The target was a transcriptional regulator of the LysR family from Bacillota, or possibly just one domain of it.

Target sequence: MDTRDLRCFRLVYEEGSINKAAGELFITPQGLRRIIRKLEYEFQAVLFERTSTGTIPTEYGDYLYTHSRELLYHMENIK

The site was a mostly helical surface, where arginines and glutamates lay among tyrosines and leucines. The binder was a nanobody of 118 residues, numbered sequentially rather than by an antibody scheme.

Starting design: QVKLEESGGGLVQAGGSLRLSCAASGSTFSKLIMGWFRQAPGKEREFVADISSGRGITYYADSVKGRFTIYRDNYKNTVYLQMNSLKPEDTAVYYCNAYSYATGVDYWGQGTQVTVSS

Computed backbone of the complex, before any changes:
């Protein structure tokens, strides 16, 4: 897991759409799904559920979103 | 490249209010996470609040929850921090921040002084 994986996760959370997030990250939707699955494996938890209208976070997805903002700041400022 | 210019700082009595503004110039404001940090003399810079680009999801440090409100105007490329019920411990230089999920790069303003007298 690295800071890019967390950035990708956070954008999916905020957009509610893998396709929209992938476009903003300049990667394919398949690539972005692979990143999310990698995080889900590392955390042993499902982060998102697919719906007919988009992608919604699970309870663990909400937890990770809430607790990752400061984590990203500290990780990216460690030289 | 993004340039950020803060304004609205000043001297205010405890219990008072101030509104900070941060005007951004450069491309892609609507895709940036905008926020505020602050630094008191002799202390580390600390997070205050931010607001996401898309749906405007806000997040606040515990020390300011319920007193501060962040909001953005994408037409004016400006983010605001409404600070109410100010306390002397809110005294600091407040820095505007912009953050890109795509690159992981932070941009910083020069800061604006907020001084809360007792």
């Amino acid at each position: 897991m690295d800071t890019r994986d967390l950035r990708c996760f956070r954008l999916v959370y905020e957009e509610g759409s893998i396709n929209k997030a992938a476009g903003e990250l300049f990667i394919t939707p398949q690539g972005l799904r692979r990143i999310i699955r990698k995080l889900e494996y590392e955390f042993q938890a499902v982060l998102f559920e697919r719906t007919s209208t988009g992608t919604i976070p699970t309870e663990y997805g909400d937890y990770l979103y809430t607790h990752s903002r400061e984590l990203l700041y500290h990780m990216e400022n460690i030289k | 490249q993004v340039k950020l210019e803060e304004s609205g700082g000043g001297l205010v009595q405890a219990g008072g209010s101030l509104r900070l503004s941060c005007a951004a110039s450069g491309s892609t404001f609507s895709k940036l996470i905008m926020g505020w940090f602050r630094q008191a003399p002799g202390k580390e810079r600390e997070f205050v609040a931010d607001i996401s680009s898309g749906r405007g999801i806000t997040y606040y440090a515990d020390s300011v929850k319920g007193r501060f409100t962040i909001y953005r105007d994408n037409y004016k490329n400006t983010v605001y921090l409404q600070m109410n019920s100010l306390k002397p411990e809110d005294t600091a230089v407040y820095y505007c921040n912009a953050y890109s999920y795509a690159t992981g790069v932070d941009y910083w303003g020069q800061g604006t002084q907020v001084t809360v007298s007792s």

Every structure and binding outcome here was computed, and none was measured.

At the start, the binder's CDR2 lay across the target's Tyr13, Glu14, Tyr65 and Arg69. In CDR3, Tyr99 met the target's Arg7 and Glu76, and Tyr101 met Arg7, Arg10, Leu11 and Glu14. Two framework residues, Phe37 and Trp108, rested against the target's Tyr73.

The first trial was I33V, in CDR1, and the predicted verdict was improved binding. Isoleucine had made no steady contact, and valine only grazed the target's Glu14, but the binder's Tyr99 now reached the target's Leu72. Removing one carbon may have let neighboring side chains settle. This swap was carried forward.

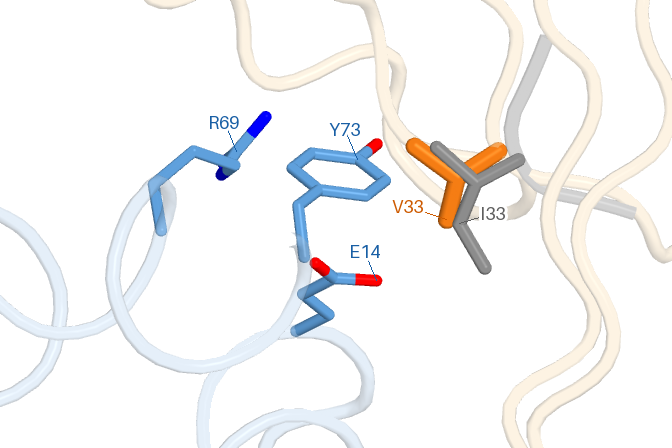
I33V near the target's Glu14, Arg69 and Tyr73, with the old side chain gray, the new one orange and target residues blue. Here and below, any dashes link polar atoms that lie close in one sampled model; the discussion ignores those that don't recur across predictions.

Next came S53K, in CDR2, which left predicted binding essentially unaltered. Serine had just brushed the target's Glu14, whereas lysine formed salt bridges with Glu15 and Glu24. Surface charge pairs often barely repay the cost of shedding water, which may be why these added nothing. The swap was dropped.

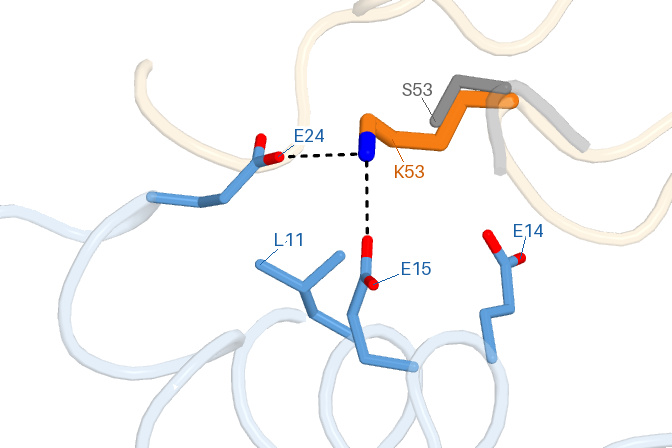
S53K with the target's Leu11, Glu14, Glu15 and Glu24.

With S52K, one position earlier, affinity was estimated to be lower than that of the best design so far. Lysine kept serine's contact with the target's Glu14 and added a salt bridge to Glu15, but the binder's Ile57 came away from the target's Tyr13. The longer side chain may have disturbed the loop's fit, and serine stayed.

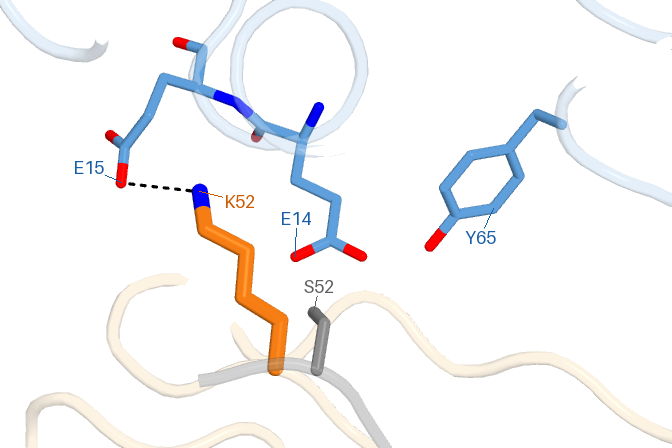
S52K beside the target's Glu14, Glu15 and Tyr65.

For Y99N, in CDR3, the computed verdict was sharply reduced binding. Tyrosine had spanned the target's Arg7, Leu72 and Glu76, and with asparagine the binder could not be placed reliably. Losing that broad ring was a plausible cause, though there was no trustworthy structure to check. Tyrosine was retained.

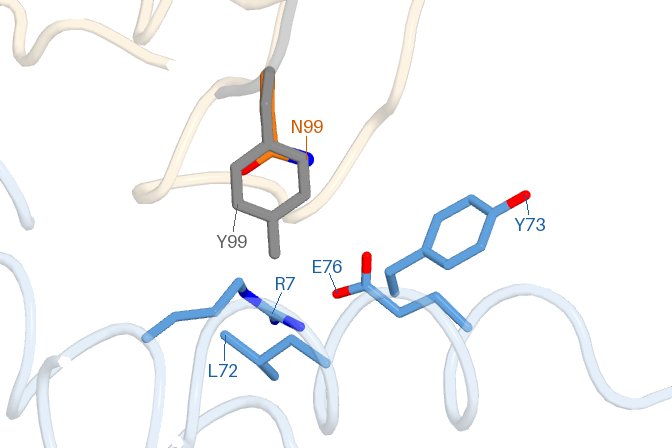
Y99N and the target's Arg7, Leu72, Tyr73 and Glu76.

S53I/G104R, spanning CDR2 and CDR3, produced weaker predicted binding. Both original residues had been marginal contacts. Isoleucine now lay against the target's Leu11 and Glu15, and arginine hydrogen-bonded to the backbone of Leu25. Although other contacts appeared too, the binder's Arg55 lost its hydrogen bond to the target's Glu14, and Tyr99 left the target's Leu72. Neither swap could be blamed alone, and neither was kept.

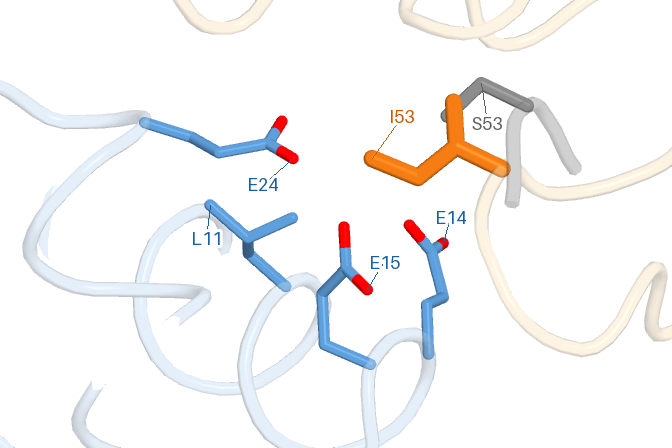
S53I with the target's Leu11, Glu14, Glu15 and Glu24.

The S53G/Y101W variant's affinity was estimated to be far below that of the best design so far, and its position on the target was uncertain. Tyr101 had hydrogen-bonded to the target's Arg10 and Glu14 through a hydroxyl that tryptophan lacks, while glycine could have loosened CDR2. This trial could not separate those possibilities, and both swaps were discarded.

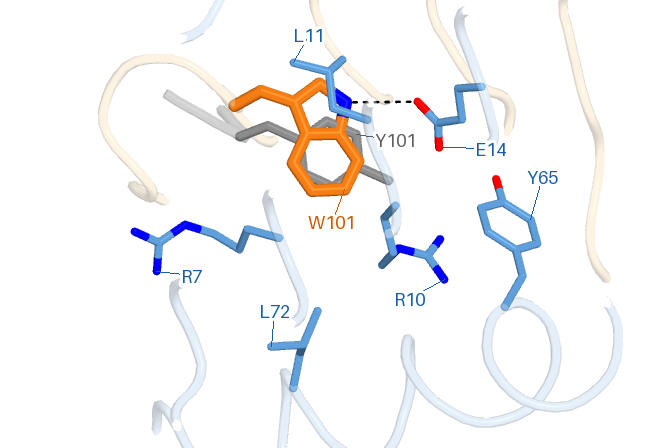
Y101W among the target's Arg7, Arg10, Leu11, Glu14, Tyr65 and Leu72.

The predicted verdict on V33L/Y101D was more or less unchanged binding. Leucine reached the target's Arg69, which lost its salt bridge to the binder's Asp50. Aspartate kept tyrosine's backbone hydrogen bond to the target's Arg7 and formed a salt bridge with Arg10, but sat near the similarly charged Glu14. Gains and losses may have balanced, and the pair was set aside.

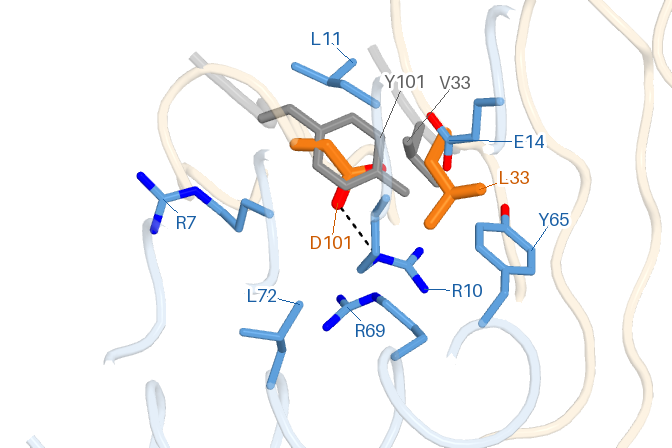
V33L/Y101D with the target's Arg7, Arg10, Leu11, Glu14, Tyr65, Arg69 and Leu72.

Y101D on its own produced tighter predicted binding. Aspartate again paired with the target's Arg10, apparently outweighing both the nearby Glu14 and the loss, once more, of Asp50's salt bridge. CDR2 also rearranged: Ser52 shifted onto the target's Tyr65, and Ser53 and Tyr59 gained hydrogen bonds to the target's Glu14 and His67, respectively. By comparison, leucine at position 33 seemed to have cancelled this benefit. Y101D joined the design.

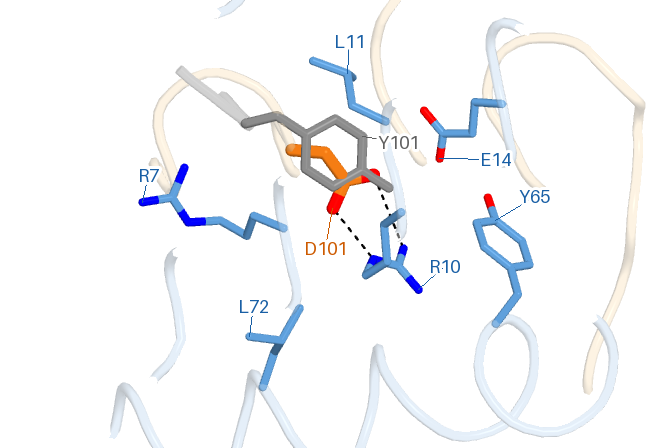
Y101D among the target's Arg7, Arg10, Leu11, Glu14, Tyr65 and Leu72.

For D50W/Y99D, in CDR2 and CDR3, estimated affinity was lower than that of the best design so far. Tryptophan, like the aspartate before it, leaned on the target's Arg69. Asp99 made salt bridges to the target's Arg7 and Arg69, but gave up Leu72 and faced Glu76 with a negative charge where tyrosine had offered a hydrogen bond. That repulsion or tryptophan's bulk could have been responsible, and both swaps were left behind.

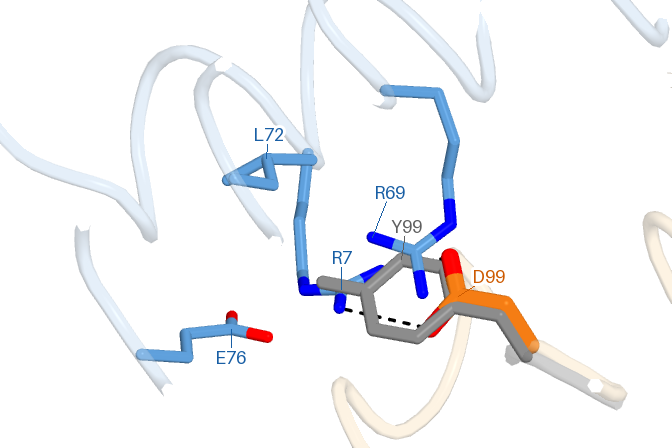
Y99D with the target's Arg7, Arg69, Leu72 and Glu76.

I57V/T103S trimmed a carbon each from CDR2 and CDR3, and the computed verdict was improved binding. Valine touched the target's Tyr65 as isoleucine had, and serine, like threonine, only skimmed Arg7. The contacts did not explain the gain or show which swap supplied it. Both were carried forward.

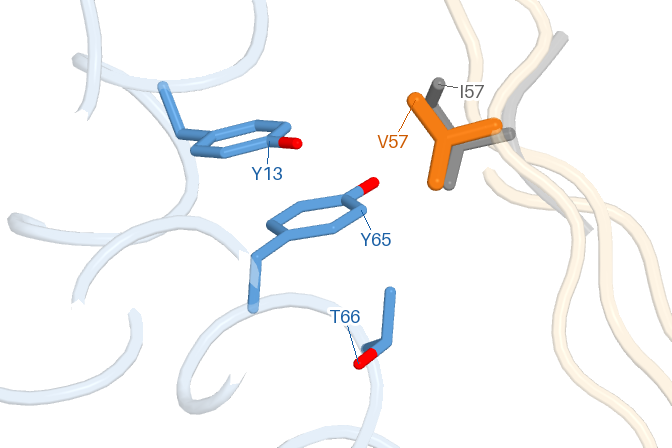
I57V near the target's Tyr13, Tyr65 and Thr66.

What S53Y/Y59L produced, both swaps being in CDR2, was weaker predicted binding. Tyr53 traded serine's hydrogen bond to the target's Glu14 for one to Glu15. Leu59 kept the target's Thr66 but lost the contact and hydrogen bond with His67, and the binder's Asp50 slipped off the target's Arg69. Those losses may have mattered, though neither swap was isolated. The pair was dropped.

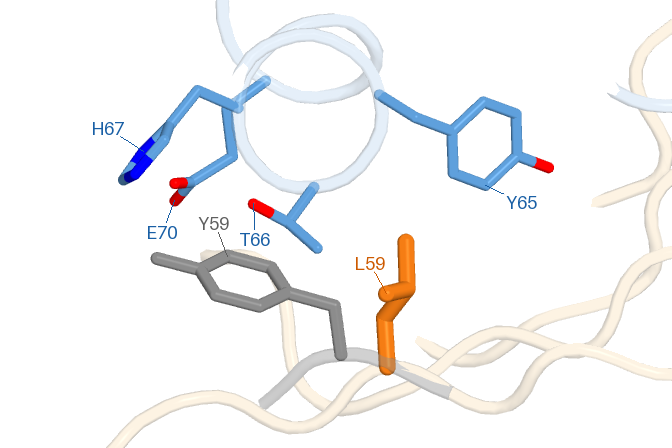
Y59L beside the target's Tyr65, Thr66, His67 and Glu70.

The D101W variant's affinity was estimated to be far lower than that of the best design so far, and no dependable binding arrangement emerged. The swap removed the charge that had paired with the target's Arg10. Since neutral tyrosine had been tolerated here, tryptophan's size and shape were probably part of the problem too. Aspartate stayed.

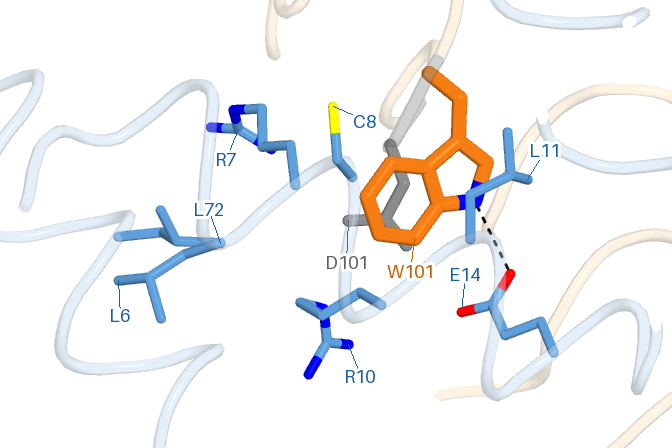
D101W surrounded by the target's Leu6, Arg7, Cys8, Arg10, Leu11, Glu14 and Leu72.

On D50S/Y99S, the predicted verdict was roughly unchanged binding. Ser50 still touched the target's Arg69, while Ser99 exchanged tyrosine's wide reach for a hydrogen bond to Arg7. The binder's Asp101 gained a salt bridge to that same arginine, and Ala102 met the target's Leu11, perhaps compensating. So the ring was dispensable in this combination, but the swaps were not adopted.

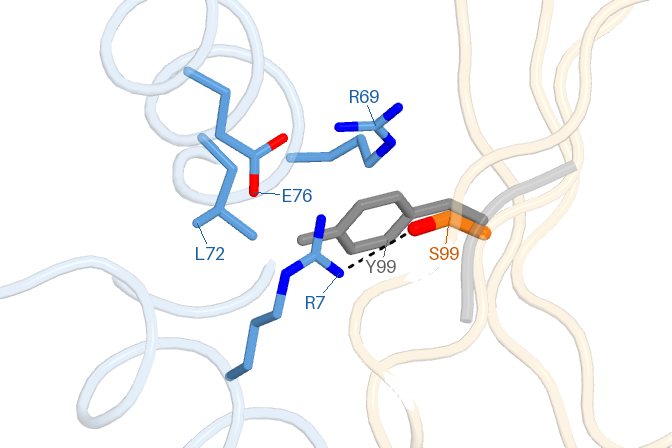
Y99S with the target's Arg7, Arg69, Leu72 and Glu76.

S52K/V57F, within CDR2, produced much weaker predicted binding. Lysine kept serine's contact with the target's Tyr65 but brought a positive charge near Arg10, and phenylalanine met Tyr13 where valine had met Tyr65. The binder's Lys31 also lost a salt bridge to the target's Glu24. Lysine had already fared poorly alone, and the added ring may have compounded the crowding. Neither was kept.

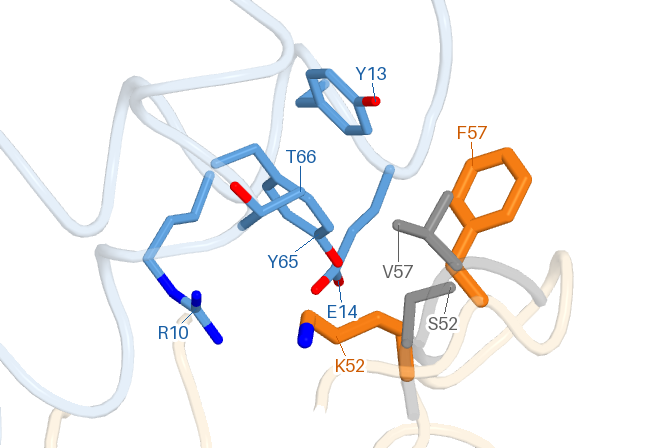
S52K/V57F with the target's Arg10, Tyr13, Glu14, Tyr65 and Thr66.

With Y99L, estimated affinity fell below that of the best design so far. Leucine held on to the target's Arg69 but lost Arg7, Leu72 and the hydrogen bond to Glu76. Hydrophobic bulk alone evidently could not stand in for tyrosine's reach and hydroxyl, so tyrosine remained.

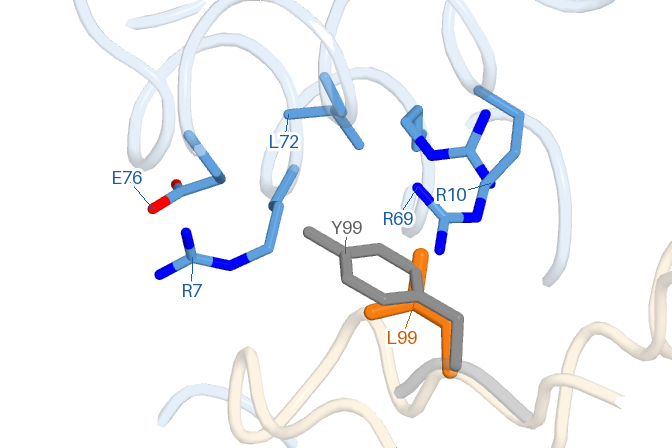
Y99L and the target's Arg7, Arg10, Arg69, Leu72 and Glu76.

The computed verdict on G54K/S100Y, in CDR2 and CDR3, was improved binding. Glycine had made no lasting contact, and serine had only grazed the target's Arg7. Lysine now formed a salt bridge with the target's Glu15, and tyrosine hydrogen-bonded to Glu24, against which the binder's Lys31 also settled. The pair seemed to extend the interface without displacing existing contacts. The credit could not be divided, and both were carried forward.

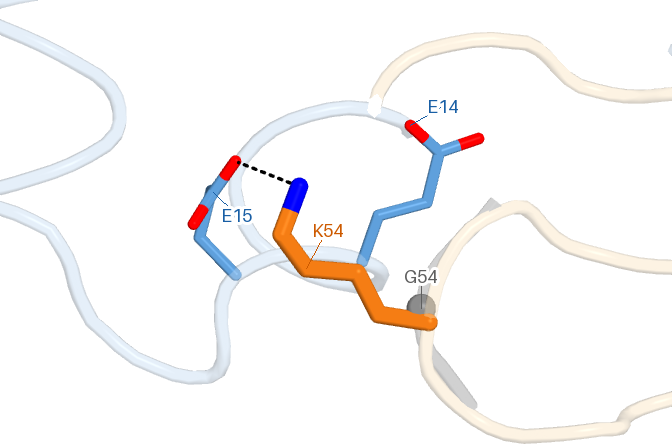
G54K beside the target's Glu14 and Glu15.

S52L produced far weaker predicted binding. Leucine touched more of the target than serine had, adding Tyr13 and Glu14 to Tyr65. However, the binder's Val57 lost the target's Tyr65, and Tyr100 lost its hydrogen bond to the target's Glu24. As with lysine, a larger residue appeared to unseat other contacts, and serine was retained.

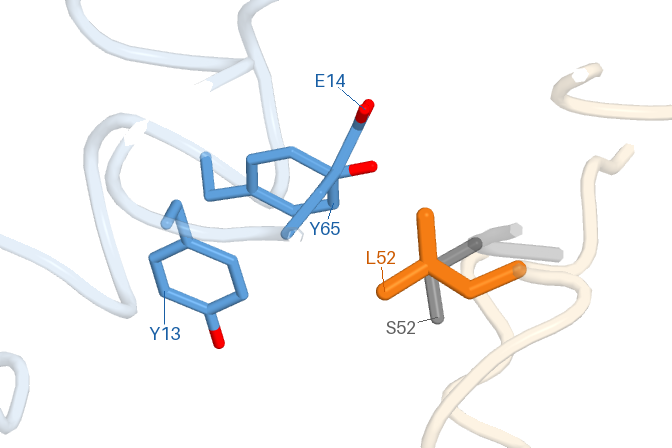
S52L with the target's Tyr13, Glu14 and Tyr65.

The G56D/Y59V variant, altered twice in CDR2, had an estimated affinity close to that of the best design so far. Position 56 made no steady contact either way. Valine gave up the target's His67 but touched Tyr65 and Thr66, and the binder's Lys54 lost its salt bridge. New contacts from the framework's Phe37 and Phe47 to the target's Arg69 may have offset these losses. The pair was set aside.

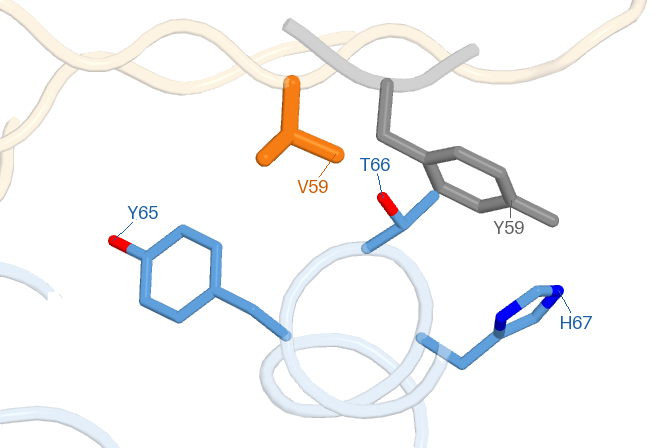
Y59V near the target's Tyr65, Thr66 and His67.

For G104D, in CDR3, the predicted verdict was greatly reduced binding. Glycine had lain lightly by the target's Arg7 and Glu76. Aspartate formed a salt bridge with the first but approached the negative charge of the second, and the binder's Tyr99 lost its hydrogen bond to that glutamate. Repulsion probably contributed, although arginine here had also been part of a poorer design, so space may have mattered too. Glycine stayed.

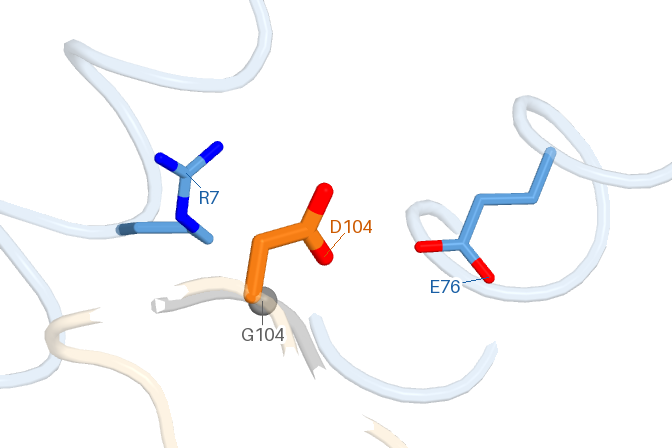
G104D with the target's Arg7 and Glu76.

The best design overall therefore combined I33V, G54K, I57V, S100Y, Y101D and T103S. It was predicted to bind far better than the starting design, with a confidently modelled interface.

Final design: QVKLEESGGGLVQAGGSLRLSCAASGSTFSKLVMGWFRQAPGKEREFVADISSKRGVTYYADSVKGRFTIYRDNYKNTVYLQMNSLKPEDTAVYYCNAYYDASGVDYWGQGTQVTVSS

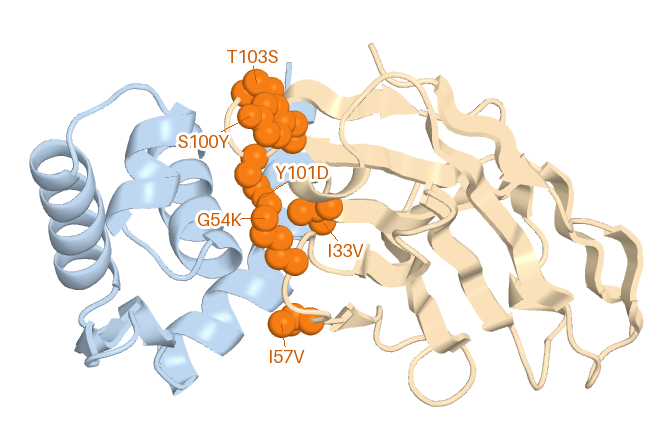
The whole final complex, with the target pale blue, the binder pale orange and side chains that differ from the start as orange spheres.

So what did this target want? The predictions favored aspartate at binder position 101, facing the target's Arg10, and tyrosine at 99, lying across Arg7, Arg69 and Leu72 and hydrogen-bonding to Glu76. They favored Lys54 and Tyr100 as a pair, engaging the target's Glu15 and Glu24, with the binder's Lys31 alongside. The binder's Tyr59 met the target's Thr66 and His67, though it was replaceable in one combination. The framework's Phe37, Arg45 and Trp108 covered the target's Tyr73, but were never varied.

Elsewhere in the binder, the predictions favored small side chains: valine at 33, serine at 52, glycine at 104, and Val57 together with Ser103. They argued against tryptophan at 101, bulk at 52, aspartate at 104, and asparagine or leucine at 99. Because positive and negative residues sat so close together on this target, a new salt bridge was no guarantee of better predicted binding, particularly when it came at the cost of contacts already in place.